# Editing an antibody Fv against an archaeal MoaD/ThiS family protein

The target was a MoaD/ThiS family protein from a Candidatus Bathyarchaeota archaeon.

Target sequence: MMKITIKFYGIAYDKTGNREWRQELDEKTTIKLLLEKIVTKYPALGELVYGRDKKMLDYLAISINNRDILGLNGFNTVLHDGDMVFIMPPIGGG

Starting Fv, with heavy (HC) and light (LC) chains each numbered sequentially: VH: DVQLVESGGGLVQPGGSRKLSCAASGFTISSNNMHWVRQAPEKGLEWVAYINKDDGTTYYADTVKGRFTISRDNPKNTLFLQMTSLRSEDTAMYYCARASYDDDEGLEVTDVWGAGTTVTVSS VL: DIQLTQSPASLAVSLGQRVTISCRASESLSDFGSNVLQWYQQKPGQPPKLLIYAASNLQSGVPARFSGSGSGTDFSLNIHPVEEDDIAMYFCQQIYKLPRTFGGGTKLEIK

Backbone model:
């Protein structure tokens, strides 16, 4: 089991009521699987995570330890023990 | 003017039930996260319940979980707290409170409180 | 759950003096320059009134003699100069996560 910290900022904080959510996950869990757990717990994030055209990141930016997953393996990015996952509105949207 | 007005309090016996109402004016209740907070006589504030504006998800303090239900009627612009299995420890002034989102700080702000309604649980 | 410990539980001061009320959190309430803590004033017979949000931001309509400071787990509310109108209970609250929690309160009296 890995210990992961999820942080919610901006509209993600507003929709969850929580700045932080800590989870224990199976080894080799990916961002895709984590997002499924997040949306199950916080249904209000579902539309923001899985936009109508299947572009999961249209309305939210996701980073691990201050690195955007788009610069990693996207939804297939593997999590490691102690990772901090940030979920926030994308910068410069408008 | 933004206002919250609680009602439905009163004297009730242990094991009894009460439904509190909180009528909102000056804003649309479904546009805000809403809370119930209570205060026992000459005691501190205790958060009781929350309802999310977007999906209606609810959360409760451990002290009331399973006994209290927060809900709302959006057409009537009214928040509710259904209380069951009441205990003497539930004796308190009950406040409803509005939470607004502050874009600049990126956090919730509890900016409007009602005047409260008193529930007294006594045998 | 995040516990908030306020001190002192009560105090009495003379008009014009400085009051400092402490709130200590069991977990950090700070991330990326944001302090997720609020202060309330509650006068006798009245509901709570928001004074300070984000640890240091003065709510509209609150006198400048109120101020807030701190970060991490340690926060303070300062009142200077203390006036007769400040007789009240003071509470801190974390809105970092659910369940929301309050400090135990501080009663301010004038000598």
């Amino acid at each position: 089991m890995m210990k992961i910290t999820i942080k919610f900022y901006g509209i993600a904080y507003d929709k969850t009521g929580n700045r932080e959510w800590r989870q224990e996950l199976d080894e080799k869990t990916t961002i895709k699987l984590l997002l499924e757990k997040i949306v199950t717990k916080y249904p209000a994030l579902g539309e923001l995570v899985y936009g109508r055209d299947k572009k999961m990141l249209d309305y939210l930016a996701i980073s691990i330890n201050n690195r955007d997953i788009l610069g990693l393996n996207g939804f297939n990015t593997v999590l490691h023990d102690g990772d901090m996952v940030f979920i926030m509105p994308p910068i410069g949207g408008g | 003017d933004v206002q919250l007005v609680e009602s439905g309090g009163g004297l009730v016996q242990p094991g009894g039930s009460r439904k509190l109402s909180c009528a909102a004016s000056g804003f649309t209740i479904s546009s805000n996260n809403m809370h119930w907070v209570r205060q026992a006589p000459e005691k501190g504030l205790e958060w009781v319940a929350y309802i999310n504006k977007d999906d209606g998800t609810t959360y409760y303090a451990d002290t009331v979980k399973g006994r209290f239900t927060i809900s709302r009627d959006n057409p009537k612009n009214t928040l509710f707290l259904q209380m069951t299995s009441l205990r003497s420890e539930d004796t308190a002034m009950y406040y409803c409170a509005r939470a607004s989102y502050d874009d600049d700080e990126g956090l919730e702000v509890t900016d409007v409180w009602g005047a409260g309604t008193t529930v007294t649980v006594s045998s | 759950d995040i516990q908030l410990t306020q001190s002192p539980a009560s105090l009495a001061v003379s008009l014009g003096q400085r009051v400092t009320i402490s709130c200590r959190a069991s977990e950090s309430l700070s991330d990326f320059g944001s302090n997720v803590l609020q202060w309330y004033q509650q006068k006798p017979g009245q509901p709570p009134k928001l004074l300070i949000y984000a640890a240091s931001n003065l709510q509209s309509g609150v006198p400048a003699r109120f101020s807030g400071s701190g970060s991490g787990t340690d926060f303070s509310l300062n009142i200077h100069p203390v006036e007769e109108d400040d007789i009240a209970m003071y509470f801190c609250q974390q809105i970092y996560k659910l369940p929301r929690t309050f400090g135990g309160g501080t009663k301010l009296e004038i000598k």

All structures and binding effects described here were computed, not measured.

## 1. LC p.Lys97Asn + p.Leu98His

In CDR-L3, LC Lys97 rested against target Asn18, while LC Leu98 lay on target Gly17 and hydrogen-bonded through its backbone to target Asn18. Against the starting design, the first incumbent, this pair likely lost heavily on predicted binding.

The variant could not be placed reliably on the target, so there were no contacts to explain the loss. Both edits were dropped.

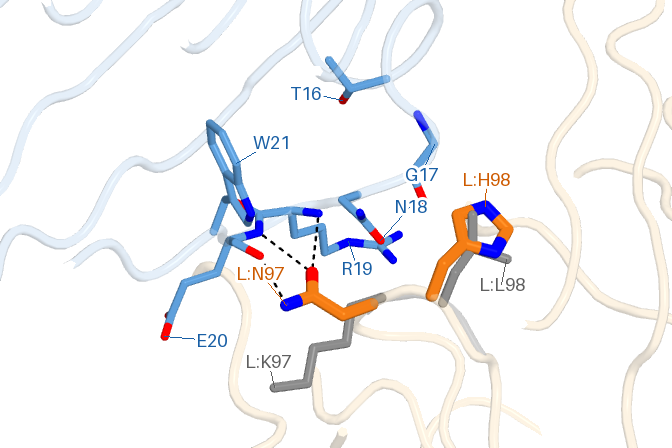
LC p.Lys97Asn + p.Leu98His beside target Thr16 to Trp21, with old side chains gray, new ones orange and target residues blue. Dashes in these pictures mark polar contacts in a single prediction; a bond that most other predictions lack is treated as absent in the text.

## 2. HC p.Lys53Arg

HC Lys53, in CDR-H2, formed a salt bridge with target Asp14. With arginine in its place, predicted binding held, and the incumbent stayed.

The salt bridge survived, and HC Asn33 picked up a hydrogen bond to target Asp14. Either positive side chain seemed adequate for that carboxylate.

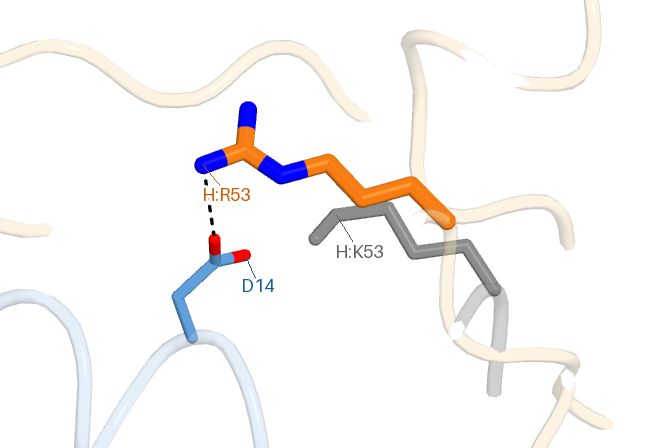
HC p.Lys53Arg with target Asp14.

## 3. LC p.Ile95Thr

LC Ile95, in CDR-L3, made a backbone hydrogen bond to target Tyr13. Introduced here, threonine gave a greatly improved predicted affinity, and the variant became the incumbent.

The backbone bond persisted, while HC Asn33 lost its bond to the backbone of target Asp14. These contacts did not explain the gain. Perhaps a smaller, more polar side chain sat more comfortably in the loop.

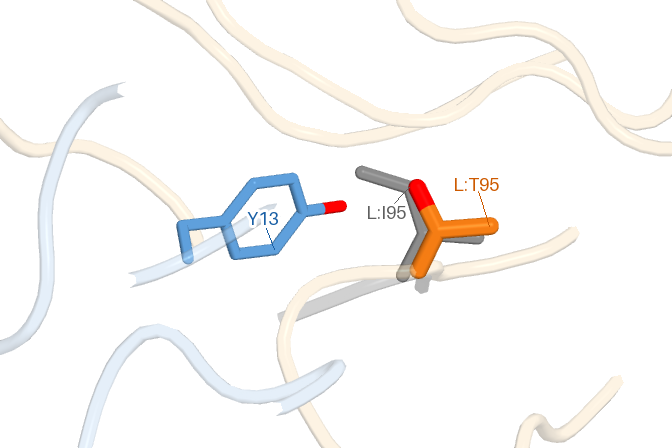
LC p.Ile95Thr with target Tyr13.

## 4. LC p.Lys97Thr

In the new incumbent, LC Lys97 only grazed target Gly17, Asn18 and Glu20. My read of the prediction for threonine was probably no real difference in affinity, and the edit was not kept.

LC Thr97 brushed the same residues just as lightly, suggesting that the lysine's charge had contributed little.

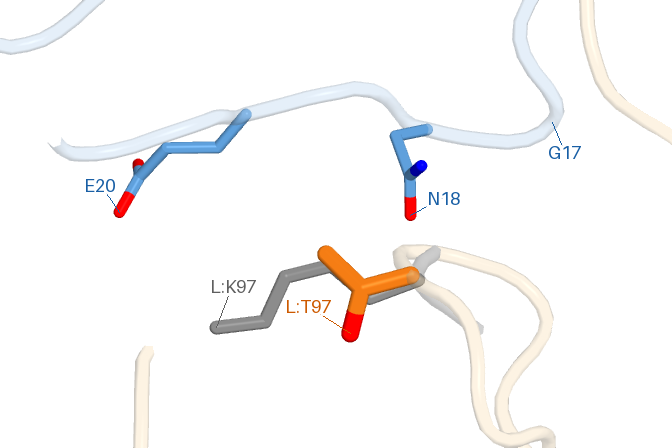
LC p.Lys97Thr near target Gly17, Asn18 and Glu20.

## 5. HC p.Asp55Thr

HC Asp55, in CDR-H2, sat against target Ala44 and hydrogen-bonded to its backbone. Threonine yielded a binder predicted to grip far less firmly than the incumbent, so aspartate stayed.

HC Thr55 still touched target Ala44, but the hydrogen bond was gone. A carboxylate is a good acceptor for a backbone amide, and the threonine hydroxyl probably could not reproduce that geometry.

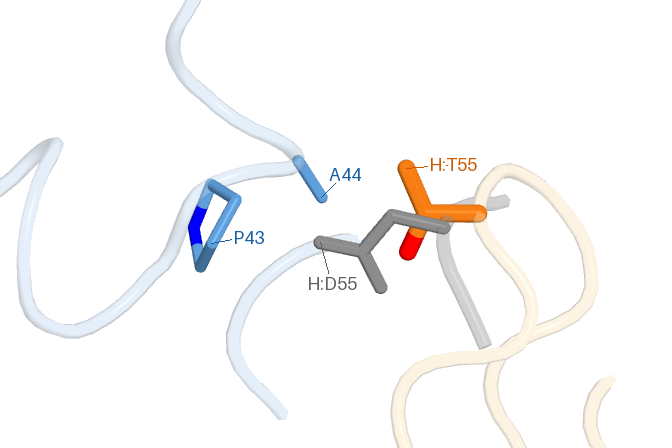
HC p.Asp55Thr beside target Pro43 and Ala44.

## 6. LC p.Glu27Thr + p.Arg100Lys

LC Glu27, in CDR-L1, lay near the like-charged target Glu20, and LC Arg100, in CDR-L3, hydrogen-bonded to the backbone of target Gly17. With both replaced, the modelled grip loosened sharply, and the incumbent stood.

No dependable arrangement of the complex emerged. Lysine may have lacked the reach and geometry of the guanidinium group, although neither edit was tested alone.

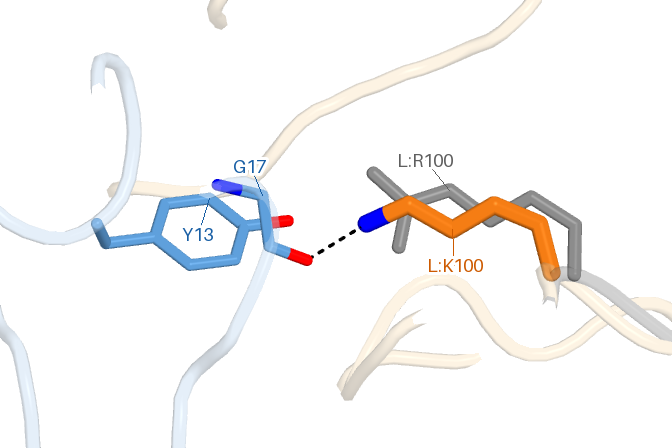
LC p.Arg100Lys with target Tyr13 and Gly17.

## 7. LC p.Tyr96Leu + p.Leu98Ile

LC Tyr96, in CDR-L3, hydrogen-bonded to target Lys7 and lay along target Arg19, pairing with it backbone to backbone. LC Leu98 engaged target Gly17 and Asn18. Against the incumbent, the double edit likely lost by a wide margin on predicted binding and was discarded.

Its binding mode was too uncertain to interpret. Removing the phenol ring or adding a β-branched residue could each have disturbed the loop's close fit to the target backbone.

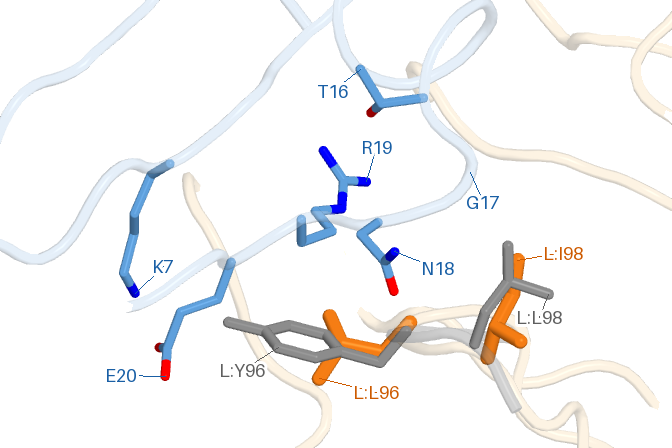
LC p.Tyr96Leu + p.Leu98Ile with target Lys7 and Thr16 to Glu20.

## 8. HC p.Asp54Tyr

HC Asp54, in CDR-H2, formed a salt bridge with target Lys15 but also sat close to the negative charge of target Asp14. With tyrosine there, predicted binding improved, and this variant took over as incumbent.

HC Tyr54 spread across target Ile11, Asp14 and Lys15 and hydrogen-bonded to that aspartate. HC Asn33 also gained a bond to target Asp14, though HC Glu108 now brought its own negative charge nearby. Covering this helical patch and removing one repulsion apparently outweighed the lost salt bridge.

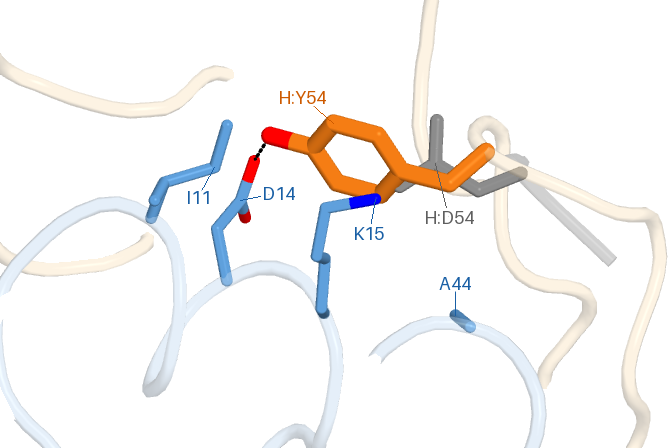
HC p.Asp54Tyr with target Ile11, Asp14, Lys15 and Ala44.

## 9. LC p.Glu27Asn + p.Thr95Tyr

LC Glu27 still faced target Glu20, and LC Thr95 made its backbone bond to target Tyr13. Introduced together, these edits left predicted affinity severely compromised, and neither was retained.

LC Asn27 only skimmed target Glu20 and Arg22, and LC Tyr95 kept the backbone bond, so the contacts offered no clear cause. I suspected the bulk at LC 95, where a smaller residue had helped, but the pairing left that unproven.

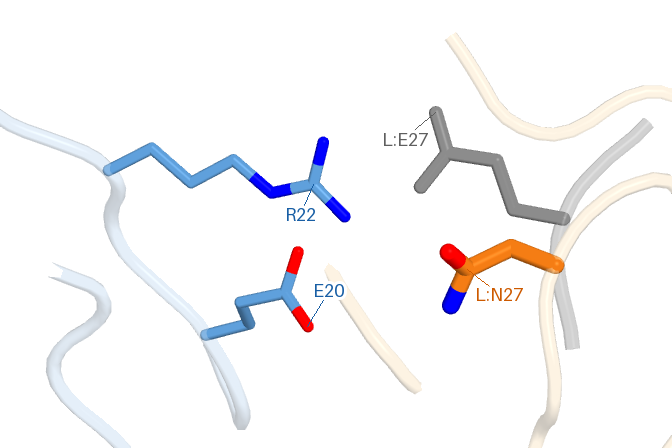
LC p.Glu27Asn near target Glu20 and Arg22.

## 10. HC p.Asn52Gly + LC p.Tyr96Asn

HC Asn52, in CDR-H2, hydrogen-bonded to the backbone of target Lys15, while LC Tyr96 engaged target Lys7, Arg19 and Glu20. I read the prediction as a probable large loss in affinity, and the incumbent remained.

HC Gly52 made no consistent contact. LC Asn96 kept the backbone pairing with target Arg19 and added a hydrogen bond to it, but gave up the ring's packing and the bond to target Lys7. LC Asp31 gained a bond to target Tyr9, yet it and LC Phe32 lost contacts with target Arg19, and HC Leu107 left target Tyr13. The disturbance seemed to spread, with neither edit separately accountable.

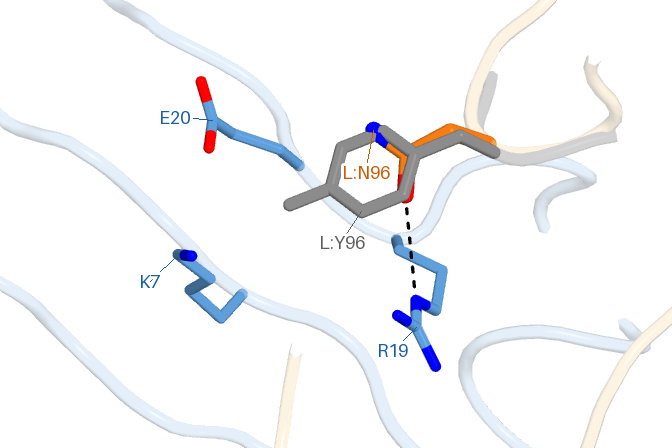
LC p.Tyr96Asn with target Lys7, Arg19 and Glu20.

## 11. LC p.Phe32Ile

LC Phe32, in CDR-L1, nestled against target Lys7, Tyr9, Arg19 and Phe86. Isoleucine yielded a binder expected to grip about as firmly as the incumbent, which was retained.

LC Ile32 reached only target Tyr9, against which LC Asp31 now also settled. Hydrophobic cover of that tyrosine may have been enough, making the ring's wider reach dispensable.

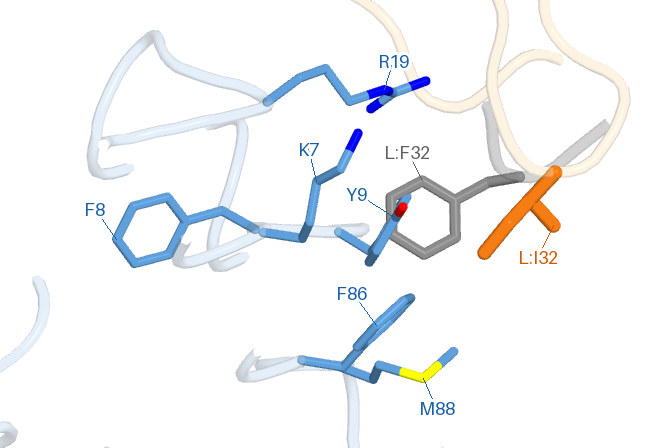
LC p.Phe32Ile with target Lys7, Tyr9, Arg19, Phe86 and their neighbours.

## 12. HC p.Tyr101Gly + LC p.Phe32Asp

HC Tyr101, in CDR-H3, covered target Gly10, Tyr13 and Asp14, and LC Phe32 occupied the patch around target Tyr9. With both rings removed, the predicted grip slackened greatly, and the variant was set aside.

The model gave no trustworthy placement. Glycine offers no side chain and aspartate is costly to bury, so lost packing at either site was a plausible cause.

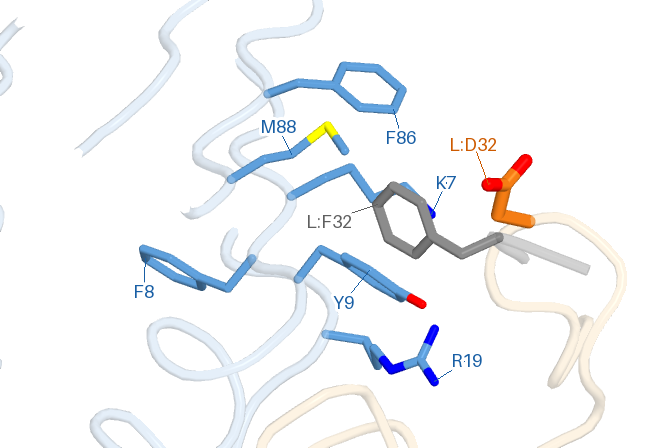
LC p.Phe32Asp, laid onto the earlier design's pose, with target Lys7, Tyr9, Arg19, Phe86 and their neighbours.

## 13. HC p.Gly106Asp + p.Glu108Gln

In CDR-H3, HC Gly106 made a backbone hydrogen bond to target Arg19. HC Glu108 lay against target Tyr13 and bonded to it through its own backbone, with its charge close to target Asp14. Against the incumbent, the pair likely won on predicted binding, and both edits were carried forward.

HC Asp106 kept the backbone bond, adding a salt bridge to target Arg19 and a hydrogen bond to the backbone of target Gly10. HC Gln108 held on to target Tyr13 and bonded to both the side chain and backbone of target Asp14. Elsewhere, LC Asp31 engaged target Tyr9, while HC Leu107 and LC Phe32 slipped off target Tyr13 and Arg19, respectively. Both edits plausibly improved the charge match, but their shares could not be separated.

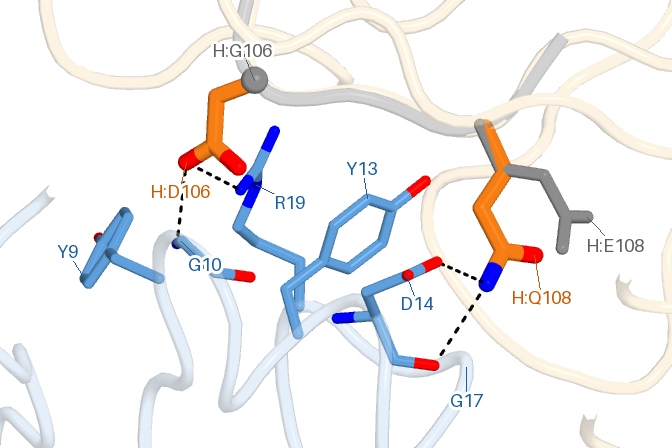
HC p.Gly106Asp + p.Glu108Gln with target Tyr9, Gly10, Tyr13, Asp14, Gly17 and Arg19.

## 14. HC p.Tyr54Asn + p.Asp106Glu

HC Tyr54 covered target Ile11, Asp14 and Lys15, and HC Asp106 linked target Gly10 and Arg19. When both were changed, computed binding worsened considerably, and the incumbent stayed.

HC Asn54 scarcely reached target Lys15, and HC Glu106 retained only its backbone bond to target Arg19. HC Asn52 gained a bond to the backbone of target Asp14, but HC Tyr59 left target Tyr42 and LC Phe32 left target Met88. The missing ring, an overlong acidic side chain or both could have been responsible.

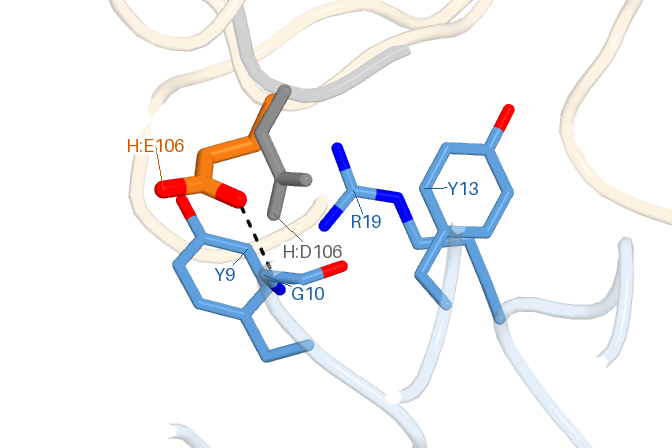
HC p.Asp106Glu with target Tyr9, Gly10, Tyr13 and Arg19.

## 15. LC p.Lys97Val

LC Lys97 now leaned on target Asn18. Introduced at this position, valine gave an improved predicted affinity and joined the incumbent.

LC Val97 rested against target Glu20 instead. Since the similarly shaped threonine had only tied, a nonpolar surface against the glutamate's methylenes may have mattered, although threonine was tried in an earlier background.

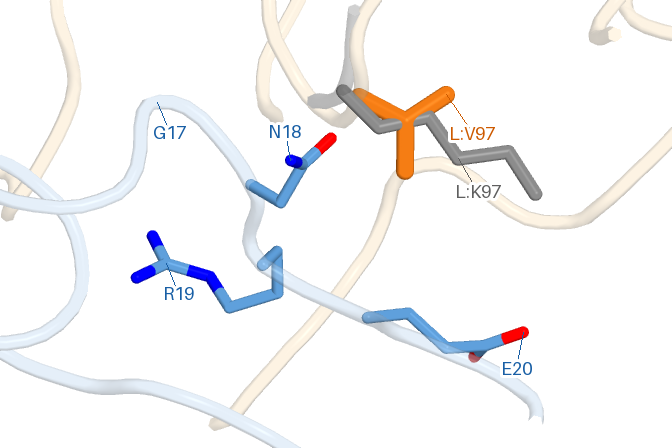
LC p.Lys97Val beside target Gly17 to Glu20.

## 16. LC p.Thr95Ser

LC Thr95 still hydrogen-bonded through its backbone to target Tyr13. The modelled grip of the serine variant neither tightened nor loosened appreciably, so threonine remained.

LC Ser95 made the same bond. Threonine's methyl group appeared unnecessary, consistent with a preference for a small polar residue.

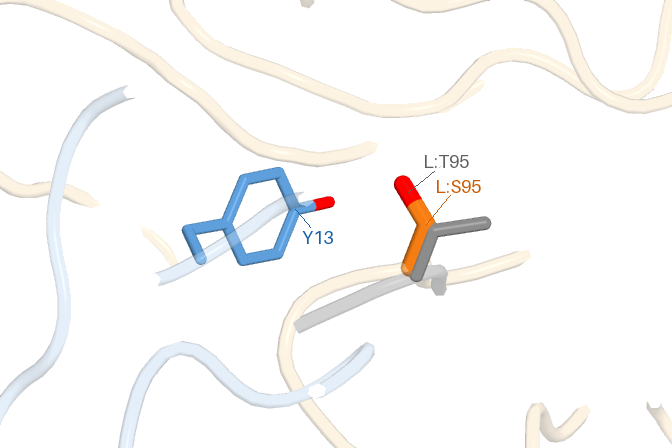
LC p.Thr95Ser with target Tyr13.

## 17. HC p.Tyr59Phe + LC p.Asp31Asn

HC Tyr59, in CDR-H2, lay against target Tyr42 and hydrogen-bonded to the backbone of target Lys41. LC Asp31, in CDR-L1, formed salt bridges with target Lys7 and Arg19 and a hydrogen bond to target Tyr9. Against the incumbent, the pair likely tied on predicted binding and was not adopted.

HC Phe59 kept the packing without the hydrogen bond. LC Asn31 lost the salt bridges but still bonded to target Tyr9 and lay against it and target Arg19. The retained contacts seemed to matter more than the hydroxyl or the charge.

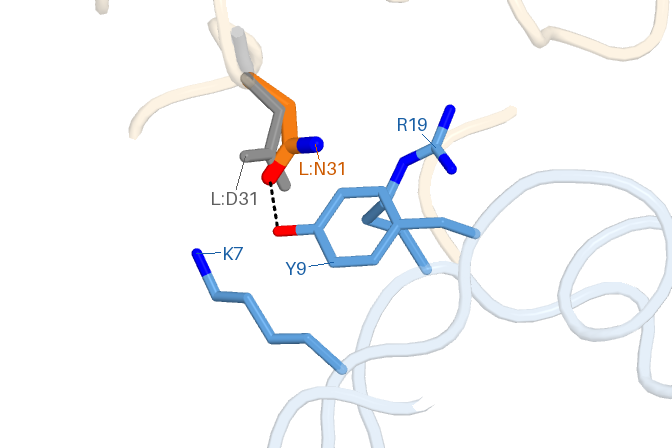
LC p.Asp31Asn with target Lys7, Tyr9 and Arg19.

## The final design

The best design was variant 15, carrying HC p.Asp54Tyr + p.Gly106Asp + p.Glu108Gln and LC p.Ile95Thr + p.Lys97Val. It was predicted to bind far better than the starting Fv, with a confidently modelled interface.

Final sequence: VH: DVQLVESGGGLVQPGGSRKLSCAASGFTISSNNMHWVRQAPEKGLEWVAYINKYDGTTYYADTVKGRFTISRDNPKNTLFLQMTSLRSEDTAMYYCARASYDDDEDLQVTDVWGAGTTVTVSS VL: DIQLTQSPASLAVSLGQRVTISCRASESLSDFGSNVLQWYQQKPGQPPKLLIYAASNLQSGVPARFSGSGSGTDFSLNIHPVEEDDIAMYFCQQTYVLPRTFGGGTKLEIK

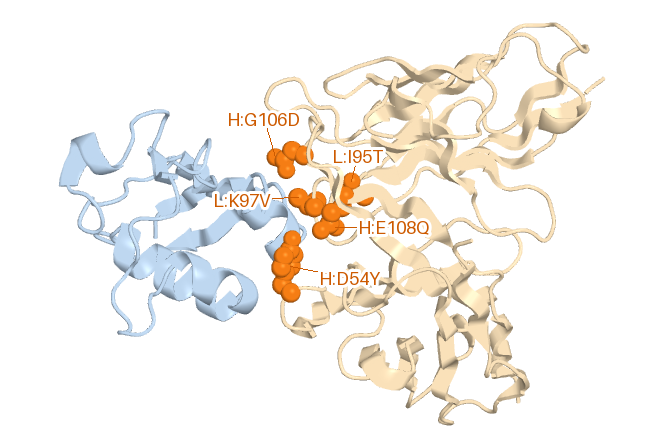
The whole final complex, with the target pale blue, the binder pale orange and side chains that differ from the start as orange spheres.

## What this target wanted from a binder

Around target Gly10 to Lys15, the predictions favored aromatic cover from HC Tyr54 and probably HC Tyr101. Target Asp14 was best met by hydrogen-bond donors or positive charge, such as glutamine at HC 108 and lysine or arginine at HC 53. Acidic residues suited other sites: aspartate at HC 55 for the backbone of target Ala44 and, as part of a paired edit, at HC 106 for target Arg19.

In CDR-L3, the predictions favored threonine or serine at LC 95 and valine at LC 97. They also supported keeping LC Tyr96, Leu98 and Arg100 along target Gly17 to Arg19, although these were only ever changed in pairs. There was more latitude elsewhere: LC 32 accepted isoleucine, LC 31 asparagine and HC 59 phenylalanine.

The models argued against acids beside target Asp14, giving up the hydrogen bond at HC 55 and, less certainly, bulk at LC 95 or trading interface rings for glycine or small polar residues. Even conservative swaps called for caution, since LC p.Arg100Lys, LC p.Leu98Ile and HC p.Asp106Glu each belonged to a variant with a large predicted loss.